Mutations in a minibinder against a phage P2 protein

The target is the uncharacterized 12.9 kDa protein in the GpA 3' region of Escherichia phage P2.

Target sequence: MMAKIHEVKLHAKYFDLVLEGKKRAEFRKKDRNYERGDTLILHEWVQGVFTGRKVEARITDVTDLSDWLEDYVLLHRILGEILPLTVKLAVSSTFFINLRRRTVAIYLL

Starting binder: QSPLIAKLARELGDDTPDEFMLEVEAALDAPDEEEPDPEVRRRRREETAKKFQELWGAIKKRKAQ

Backbone model:
């Protein structure tokens, strides 16, 4: 059976925490059949509006909370999309390096 | 001791911020798309929050050991 793609809402107040690696899990309702290996797309959302930001993650573990919360699972996931982090690193580090090397023909450094 | 509580104590509650409470707050702030009635949604949210508080109590007790 092919891995599924789950598109879910993430309240805007938590979105940067996900990107920074400070929010690493998801308590989610069992309104979907979440399975290890599935893709999770977290869409930033607030007060009924999608902001346009989203982040892709891969579900690495699904923990049933049925003994305590029958309607919930705990999802562990890792961010599968590197583009935001790679672009940030490229802009902060490589951009400055490329700016300096744009004039490398002038002098050796 | 519940195997679930032991697992959660290991996997949640690393350093700051308090990862468990962060995840609880995020779960309670998520929309309840399955229930159209606002009063039922509010009641479910309150009931869910109570259950998370009980779960957190069990995890804290395990961590104190």
């Amino acid at each position: 059976m092919m891995a599924k793609i789950h598109e879910v809402k993430l309240h805007a107040k938590y979105f940067d925490l996900v990107l920074e690696g400070k929010k690493r899990a998801e308590f989610r309702k069992k309104d979907r059949n979440y399975e290890r290996g599935d893709t999770l797309i977290l869409h930033e959302w607030v007060q009924g509006v999608f902001t346009g930001r989203k982040v892709e993650a891969r579900i690495t573990d699904v923990t049933d909370l049925s003994d305590w919360l029958e309607d919930y699972v705990l999802l562990h996931r890792i961010l599968g999309e590197i583009l935001p982090l790679t672009v940030k690193l490229a802009v902060s580090s490589t951009f400055f390096i490329n700016l300096r090397r744009r004039t490398v023909a002038i002098y050796l450094l | 001791q519940s195997p679930l509580i032991a697992k959660l104590a290991r996997e949640l509650g690393d350093d700051t911020p308090d990862e468990f409470m962060l995840e609880v707050e995020a779960a309670l702030d998520a929309p309840d798309e399955e229930e159209p009635d606002p009063e039922v949604r509010r009641r479910r949210r309150e009931e869910t929050a109570k259950k998370f508080q009980e779960l957190w109590g069990a995890i804290k007790k395990r961590k104190a050991q």

All structures and binding effects described here are predicted by computation, and none is measured.

1. Swapped into the starting binder, the first baseline, Phe20Tyr, Asp32Gln and Ala58Ile leave predicted binding about the same. The binder adopts a different pose: positions 20 and 58 lose their packing against target Phe27 and Trp68, and position 32 trades a salt bridge with target Lys29 for contact with target Arg24. The shift obscures individual effects, and the mutations are dropped.

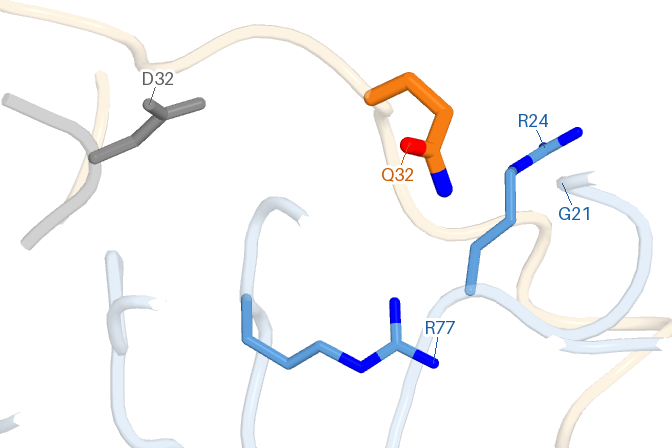
Asp32Gln near target Gly21, Arg24 and Arg77, with the old binder overlaid on the new pose (old side chain gray, new orange, target residues blue). Here and below, any dashes link polar atoms that lie close in one sampled model; the text counts only contacts that most of the models share.

2. In the Glu19Tyr, Glu23Phe and Ala26Ile variant, predicted recognition of the target is poorer than in the baseline. The two glutamates originally pair with target Arg24 and Lys23, and Ala26 rests against target Tyr14. The variant has no reliable pose, so the loss of those salt bridges is only a possible cause. The baseline stays.

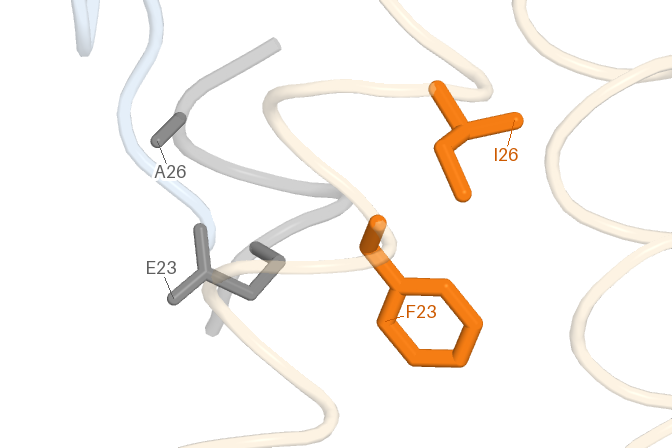
Glu23Phe and Ala26Ile, with the old binder overlaid on the new pose.

3. If Ala58Trp is engineered into the baseline, the target is expected to find it a looser partner. Both side chains reach target Trp68 from the binder's third helix, and the variant even adds contacts elsewhere, including binder Phe52 with target Tyr72. The contacts do not explain the decline. Ala58 stays.

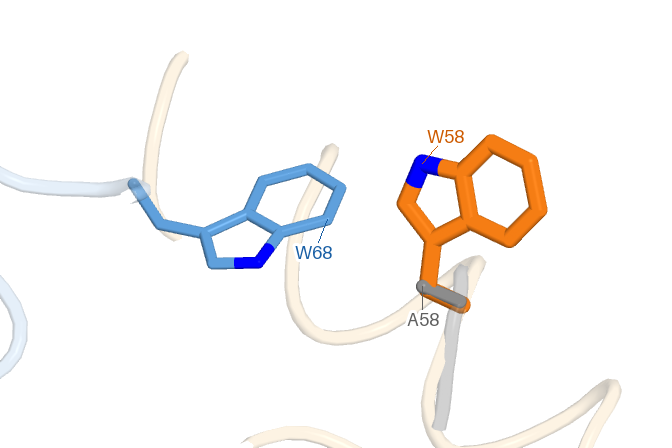
Ala58Trp beside target Trp68.

4. Introduced into the baseline, Val24Phe and Glu34His impair predicted binding. In the second helix, position 24 only grazes target Phe27 either way, while His34 removes a like-charge pairing with target Asp31. Binder Ala27 and Pro31 lose contact with target Phe27 and Lys9, respectively, which may outweigh that relief. Neither mutation is kept.

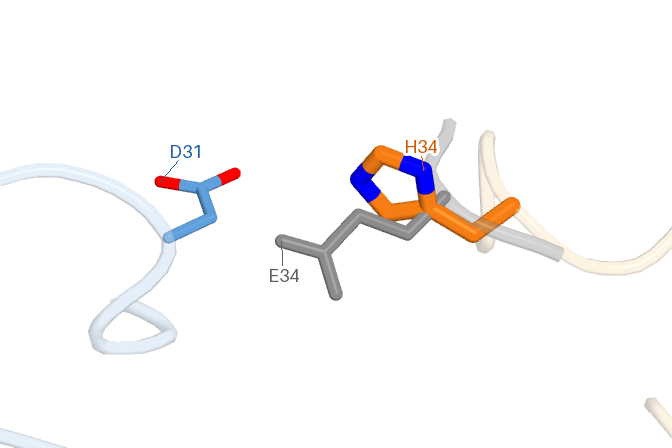
Glu34His beside target Asp31.

5. With Asp14Tyr and Phe52Leu, modelled recognition falls below that of the baseline. Loop residue Asp14 has no stable target partner, whereas Phe52 lies against target Phe27 and Leu69. Losing that aromatic ring is a plausible cause, but the variant cannot be placed with confidence and neither mutation is isolated. Both are dropped.

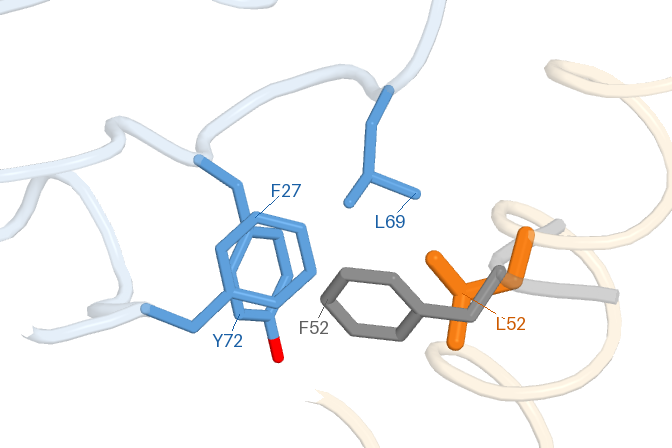
Phe52Leu with target Phe27, Leu69 and Tyr72.

6. If Leu22Tyr and Lys51Met are built in, the binder is predicted to be a looser partner than the baseline. Leu22 nestles among target Tyr14, Leu17 and Lys23, while tyrosine touches target Leu17 and Lys22. Met51 preserves contact with target Leu69, so suspicion falls on the fit of the larger ring at position 22. The baseline stands.

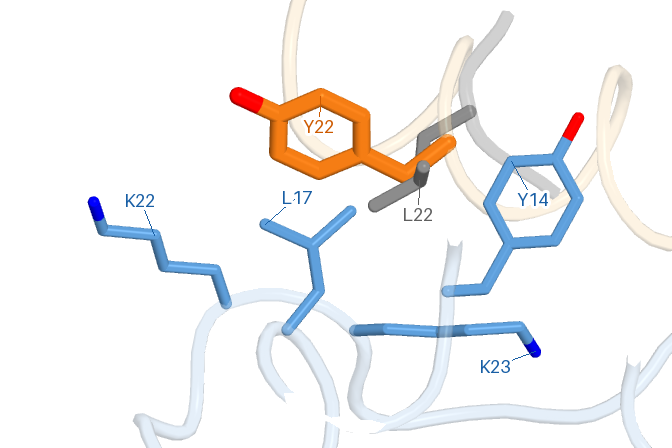
Leu22Tyr among target Tyr14, Leu17, Lys22 and Lys23.

7. Swapped into the baseline, Ile5Val and Asp29Gln severely impair predicted binding. Ile5 ordinarily meets target Trp68, and Asp29 contacts target His11, forms a salt bridge with target Lys13 and hydrogen-bonds to target Tyr14. A longer, neutral glutamine may break this network, though no dependable pose emerges to show it. The pair is discarded.

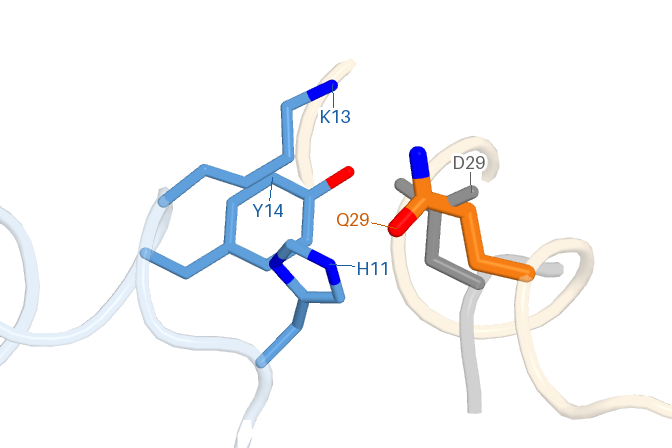
Asp29Gln with target His11, Lys13 and Tyr14.

8. In the Glu25Trp and Ala26Val variant, computed recognition is far poorer than in the baseline. Both original residues lie against target Tyr14. A bulky indole could crowd that ring, and beta-branched valine could destabilize the binder's helix, but the pose is too uncertain to tell. Neither is kept.

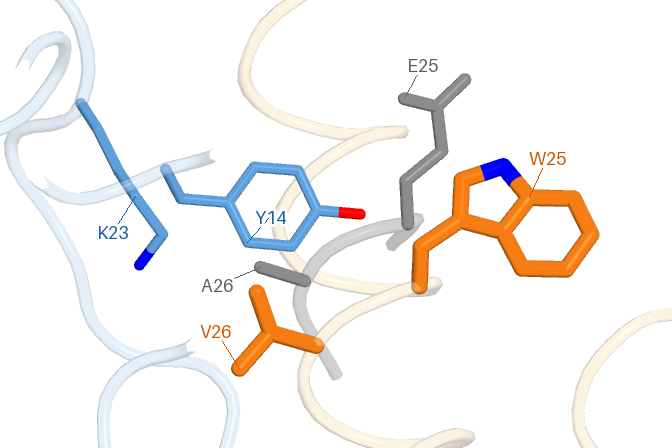
Ala26Val and Glu25Trp near target Tyr14 and Lys23.

9. If Pro17Asp, Glu34Gln and Leu55Ser enter the baseline, the target is expected to find it a far looser partner. Of the original residues, only Leu55 provides steady packing, against target Trp68. Small, polar serine may give up that hydrophobic support, although the variant has no trustworthy pose and the other mutations may contribute. All are dropped.

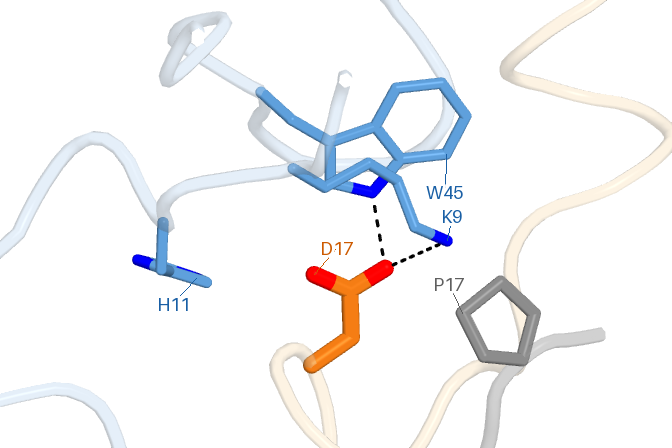
Pro17Asp near target Lys9, His11 and Trp45, with the old binder overlaid on the new pose.

10. Placed in the baseline, Leu12Met boosts predicted binding. Leu12, in the first helix, sits against target Leu74, which methionine only brushes, so the contacts do not account for the gain. The flexible, unbranched chain may simply fit more easily. This variant becomes the baseline.

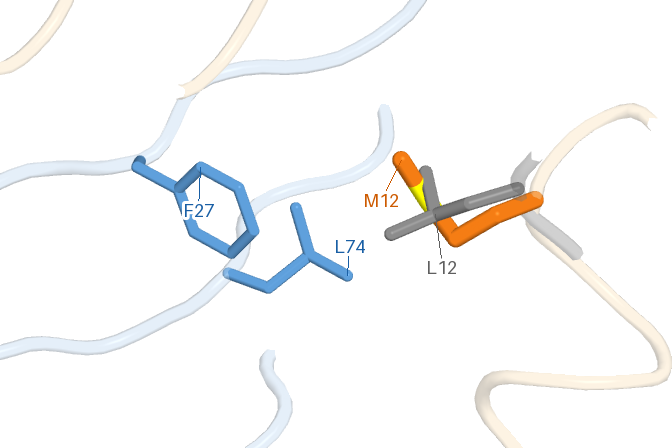
Leu12Met near target Phe27 and Leu74.

11. In the Glu23Met and Pro31Gln variant, predicted recognition is slightly improved over the baseline. Met23 retains packing with target Lys23, Ala25 and Phe27 while surrendering glutamate's salt bridge and hydrogen bonds, which suggests that charge is dispensable here. Position 31 leaves target Lys9 and Trp45 and hydrogen-bonds to target Tyr72. Both mutations carry forward.

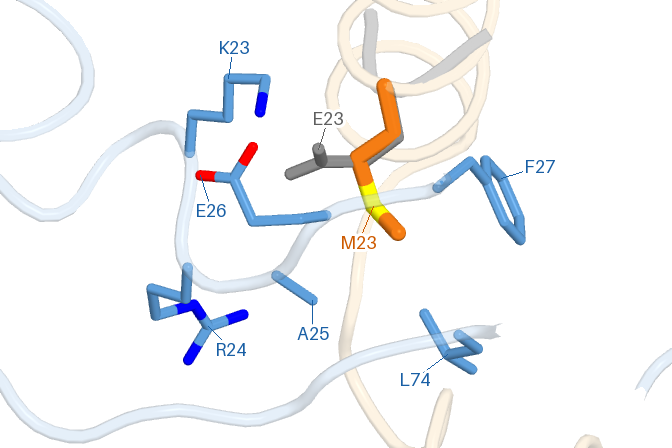
Glu23Met with target Lys23, Arg24, Ala25, Glu26, Phe27 and Leu74.

12. If Glu11Leu and Met23Ala are engineered into the baseline, a looser partner is predicted. Leu11 keeps contact with target His76 and removes a negative charge near target Asp61. Ala23 still reaches target Phe27 but no longer target Lys23 or Ala25, making the shortened side chain the likelier liability. The baseline is unchanged.

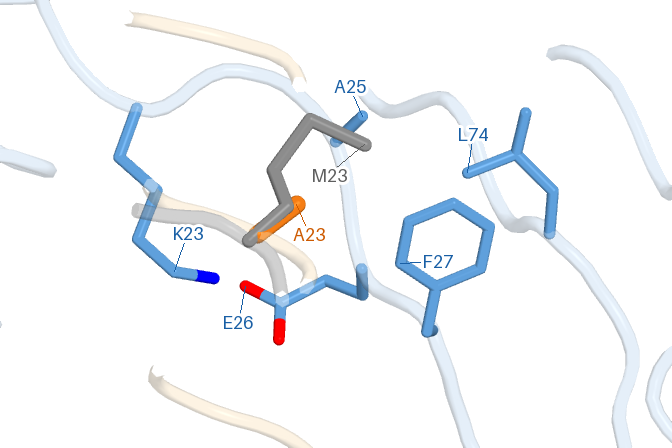
Met23Ala with target Lys23, Ala25, Glu26, Phe27 and Leu74.

13. Swapped into the baseline, Glu11Leu and Ala30Glu do not appreciably alter predicted binding. Leu11 again removes the like-charge pairing, and Glu30 forms a salt bridge with target Arg28 where alanine has no regular partner. Lost contacts from binder Ala27 to target Phe27 and binder Gln31 to target Tyr72 may offset these gains. The pair is not adopted.

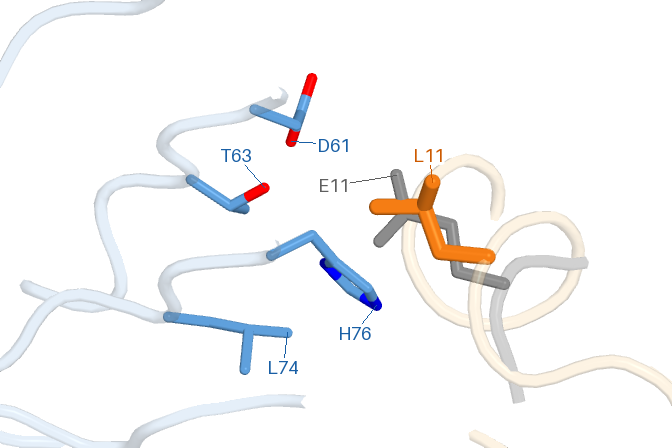
Glu11Leu near target Asp61, Thr63, Leu74 and His76.

14. In the Ala30Glu, Glu33Asp and Lys51Leu variant, modelled recognition is improved over the baseline. Glu30 and Asp33 both form salt bridges with target Lys9. Asp33 also hydrogen-bonds to target His11 and settles against target Trp45, which Glu33 only skims, while position 51 stays on target Leu69. The acidic pair plausibly helps, though no mutation is isolated. All three carry forward.

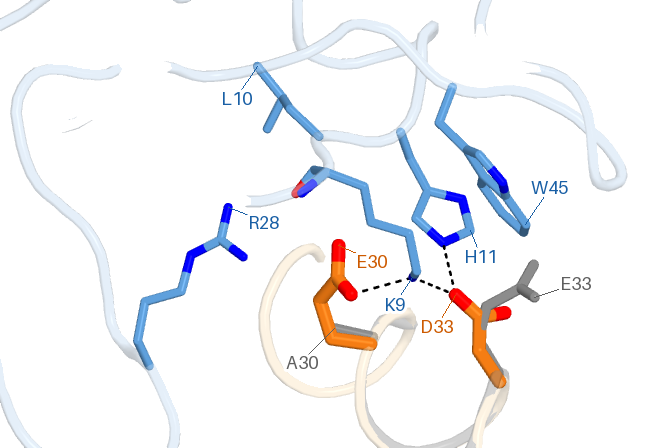
Glu33Asp and Ala30Glu with target Lys9, Leu10, His11, Arg28 and Trp45.

15. If Asp15Tyr and Ala26Gln are added to the baseline, the target is expected to find it a slightly tighter partner. Tyr15 exchanges a salt bridge with target Arg24 for packing against target Arg24 and Ala25 and a hydrogen bond to target His76; binder Asp14 takes over the bridge. Gln26 stays on target Tyr14, reaches target Leu10 and hydrogen-bonds to target Lys23 and Glu26. Its lack of beta branching may suit this site better than isoleucine or valine. Both mutations are kept.

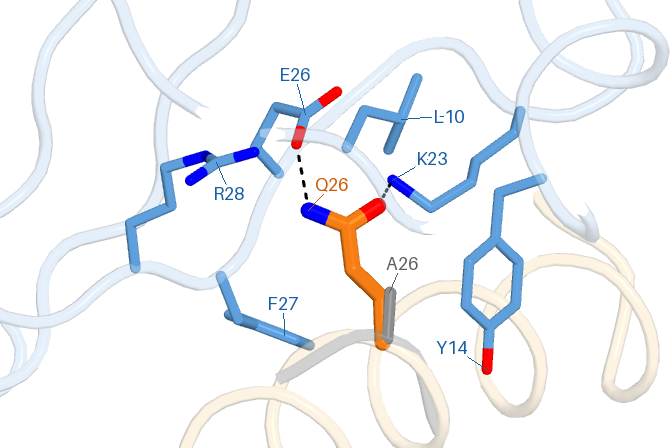
Ala26Gln among target Leu10, Tyr14, Lys23, Glu26, Phe27 and Arg28.

16. Introduced into the baseline, Glu11Leu and Gln31Leu slightly boost predicted binding. Position 11 loses a hydrogen bond to target Thr63 but now lies against target Asp61 and His76 without charge repulsion. Leu31, like glutamine, makes only glancing contact. Given trials 12 and 13, any benefit of Leu11 seems to depend on the surrounding sequence. Both mutations join the baseline.

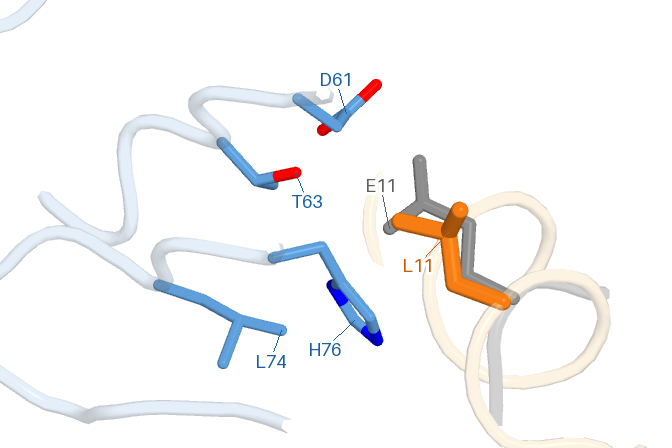
Glu11Leu with target Asp61, Thr63, Leu74 and His76.

17. In the Glu25Asn and Lys50Arg variant, predicted recognition roughly equals that of the baseline. Asn25 keeps the backbone hydrogen bond to target Tyr14 but loses the packing, which binder Leu22 picks up, perhaps compensating. Position 50 has no lasting target contact either way. The baseline stays.

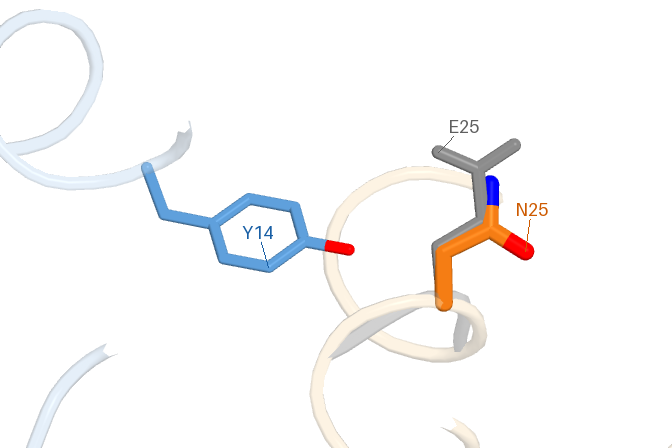
Glu25Asn beside target Tyr14.

18. If Glu25Asn and Leu55Met are built into the baseline, the target is expected to find it an essentially unchanged partner. Asn25 behaves as before. Met55 retains contact with target Phe27 and Trp68 and adds target Leu69, suggesting that either hydrophobic side chain can serve here. Neither mutation is adopted.

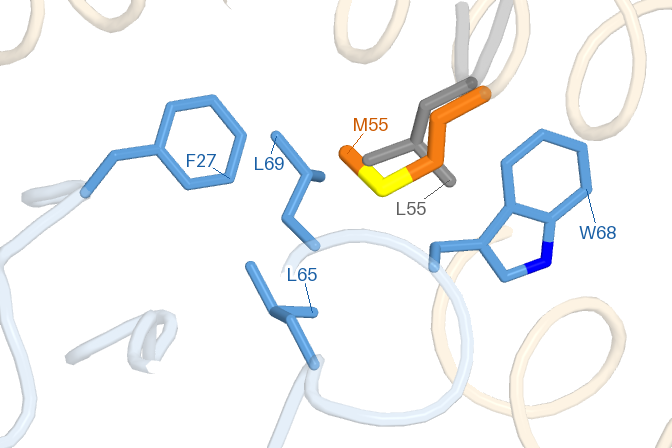
Leu55Met among target Phe27, Leu65, Trp68 and Leu69.

19. Swapped into the baseline, Leu4Asn, Tyr15Trp and Glu30Asp leave computed binding about the same. Position 4 moves from target Leu65 to target Thr63 and the backbone of target Asp64. Position 15 trades target Arg24 and His76 for target Ala25 and Phe27, and Asp30 preserves the salt bridge with target Lys9. These exchanges appear to balance, and the baseline stands.

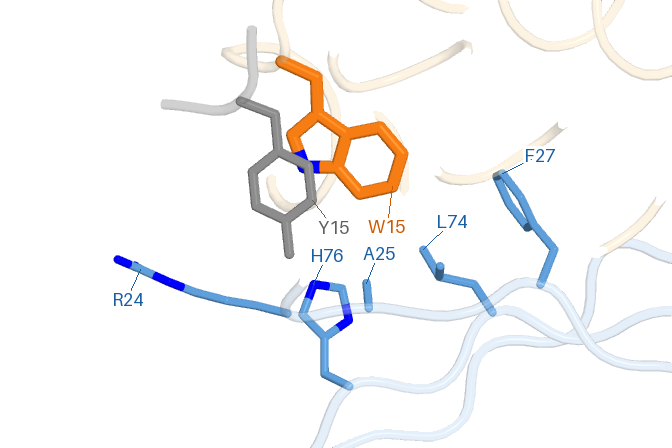
Tyr15Trp with target Arg24, Ala25, Phe27, Leu74 and His76.

The best design is that of trial 16, predicted to bind far better than the start and modelled with a confident interface. Relative to the start, it carries Glu11Leu, Leu12Met, Asp15Tyr, Glu23Met, Ala26Gln, Ala30Glu, Pro31Leu, Glu33Asp and Lys51Leu.

Final binder: QSPLIAKLARLMGDYTPDEFMLMVEQALDELDDEEPDPEVRRRRREETAKLFQELWGAIKKRKAQ

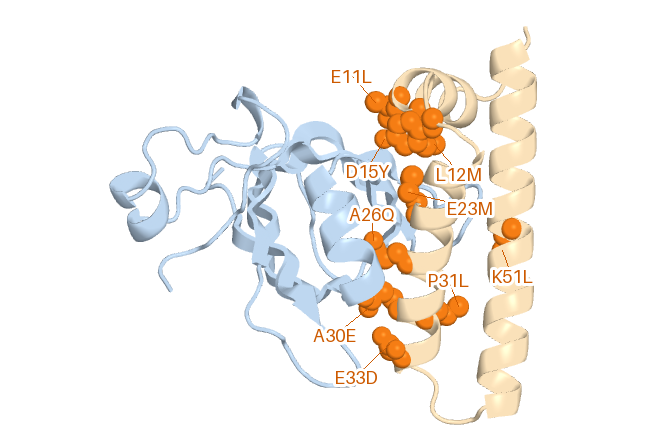
The final complex, with the target pale blue, the binder pale orange and side chains that differ from the start as orange spheres.

The predictions favor a binder that covers target Phe27, Leu65, Trp68, Leu69 and Leu74 with hydrophobic side chains. Binder Ile5, Leu8, Met12, Phe20, Met23, Phe52 and leucine or methionine at 55 supply much of this face, with Leu12Met the only gain traced to a single mutation. Beside it, they favor acidic residues at binder positions 29, 30 and 33 facing target Lys13, Lys9 and His11, and at 14 and 19 facing target Arg24. An aromatic residue at binder position 15, leucine at 11 and 22, and a hydrogen-bonding glutamine at 26 complete the modelled interface.

The predictions disfavor tryptophan at binder position 58. Less certainly, since these mutations come in combinations, they disfavor aromatic rings at 22 to 24, tryptophan at 25, beta branching at 26, loss of the charge at 29, and smaller side chains at 23, 52 or 55. Added contacts alone do not reliably improve predicted binding.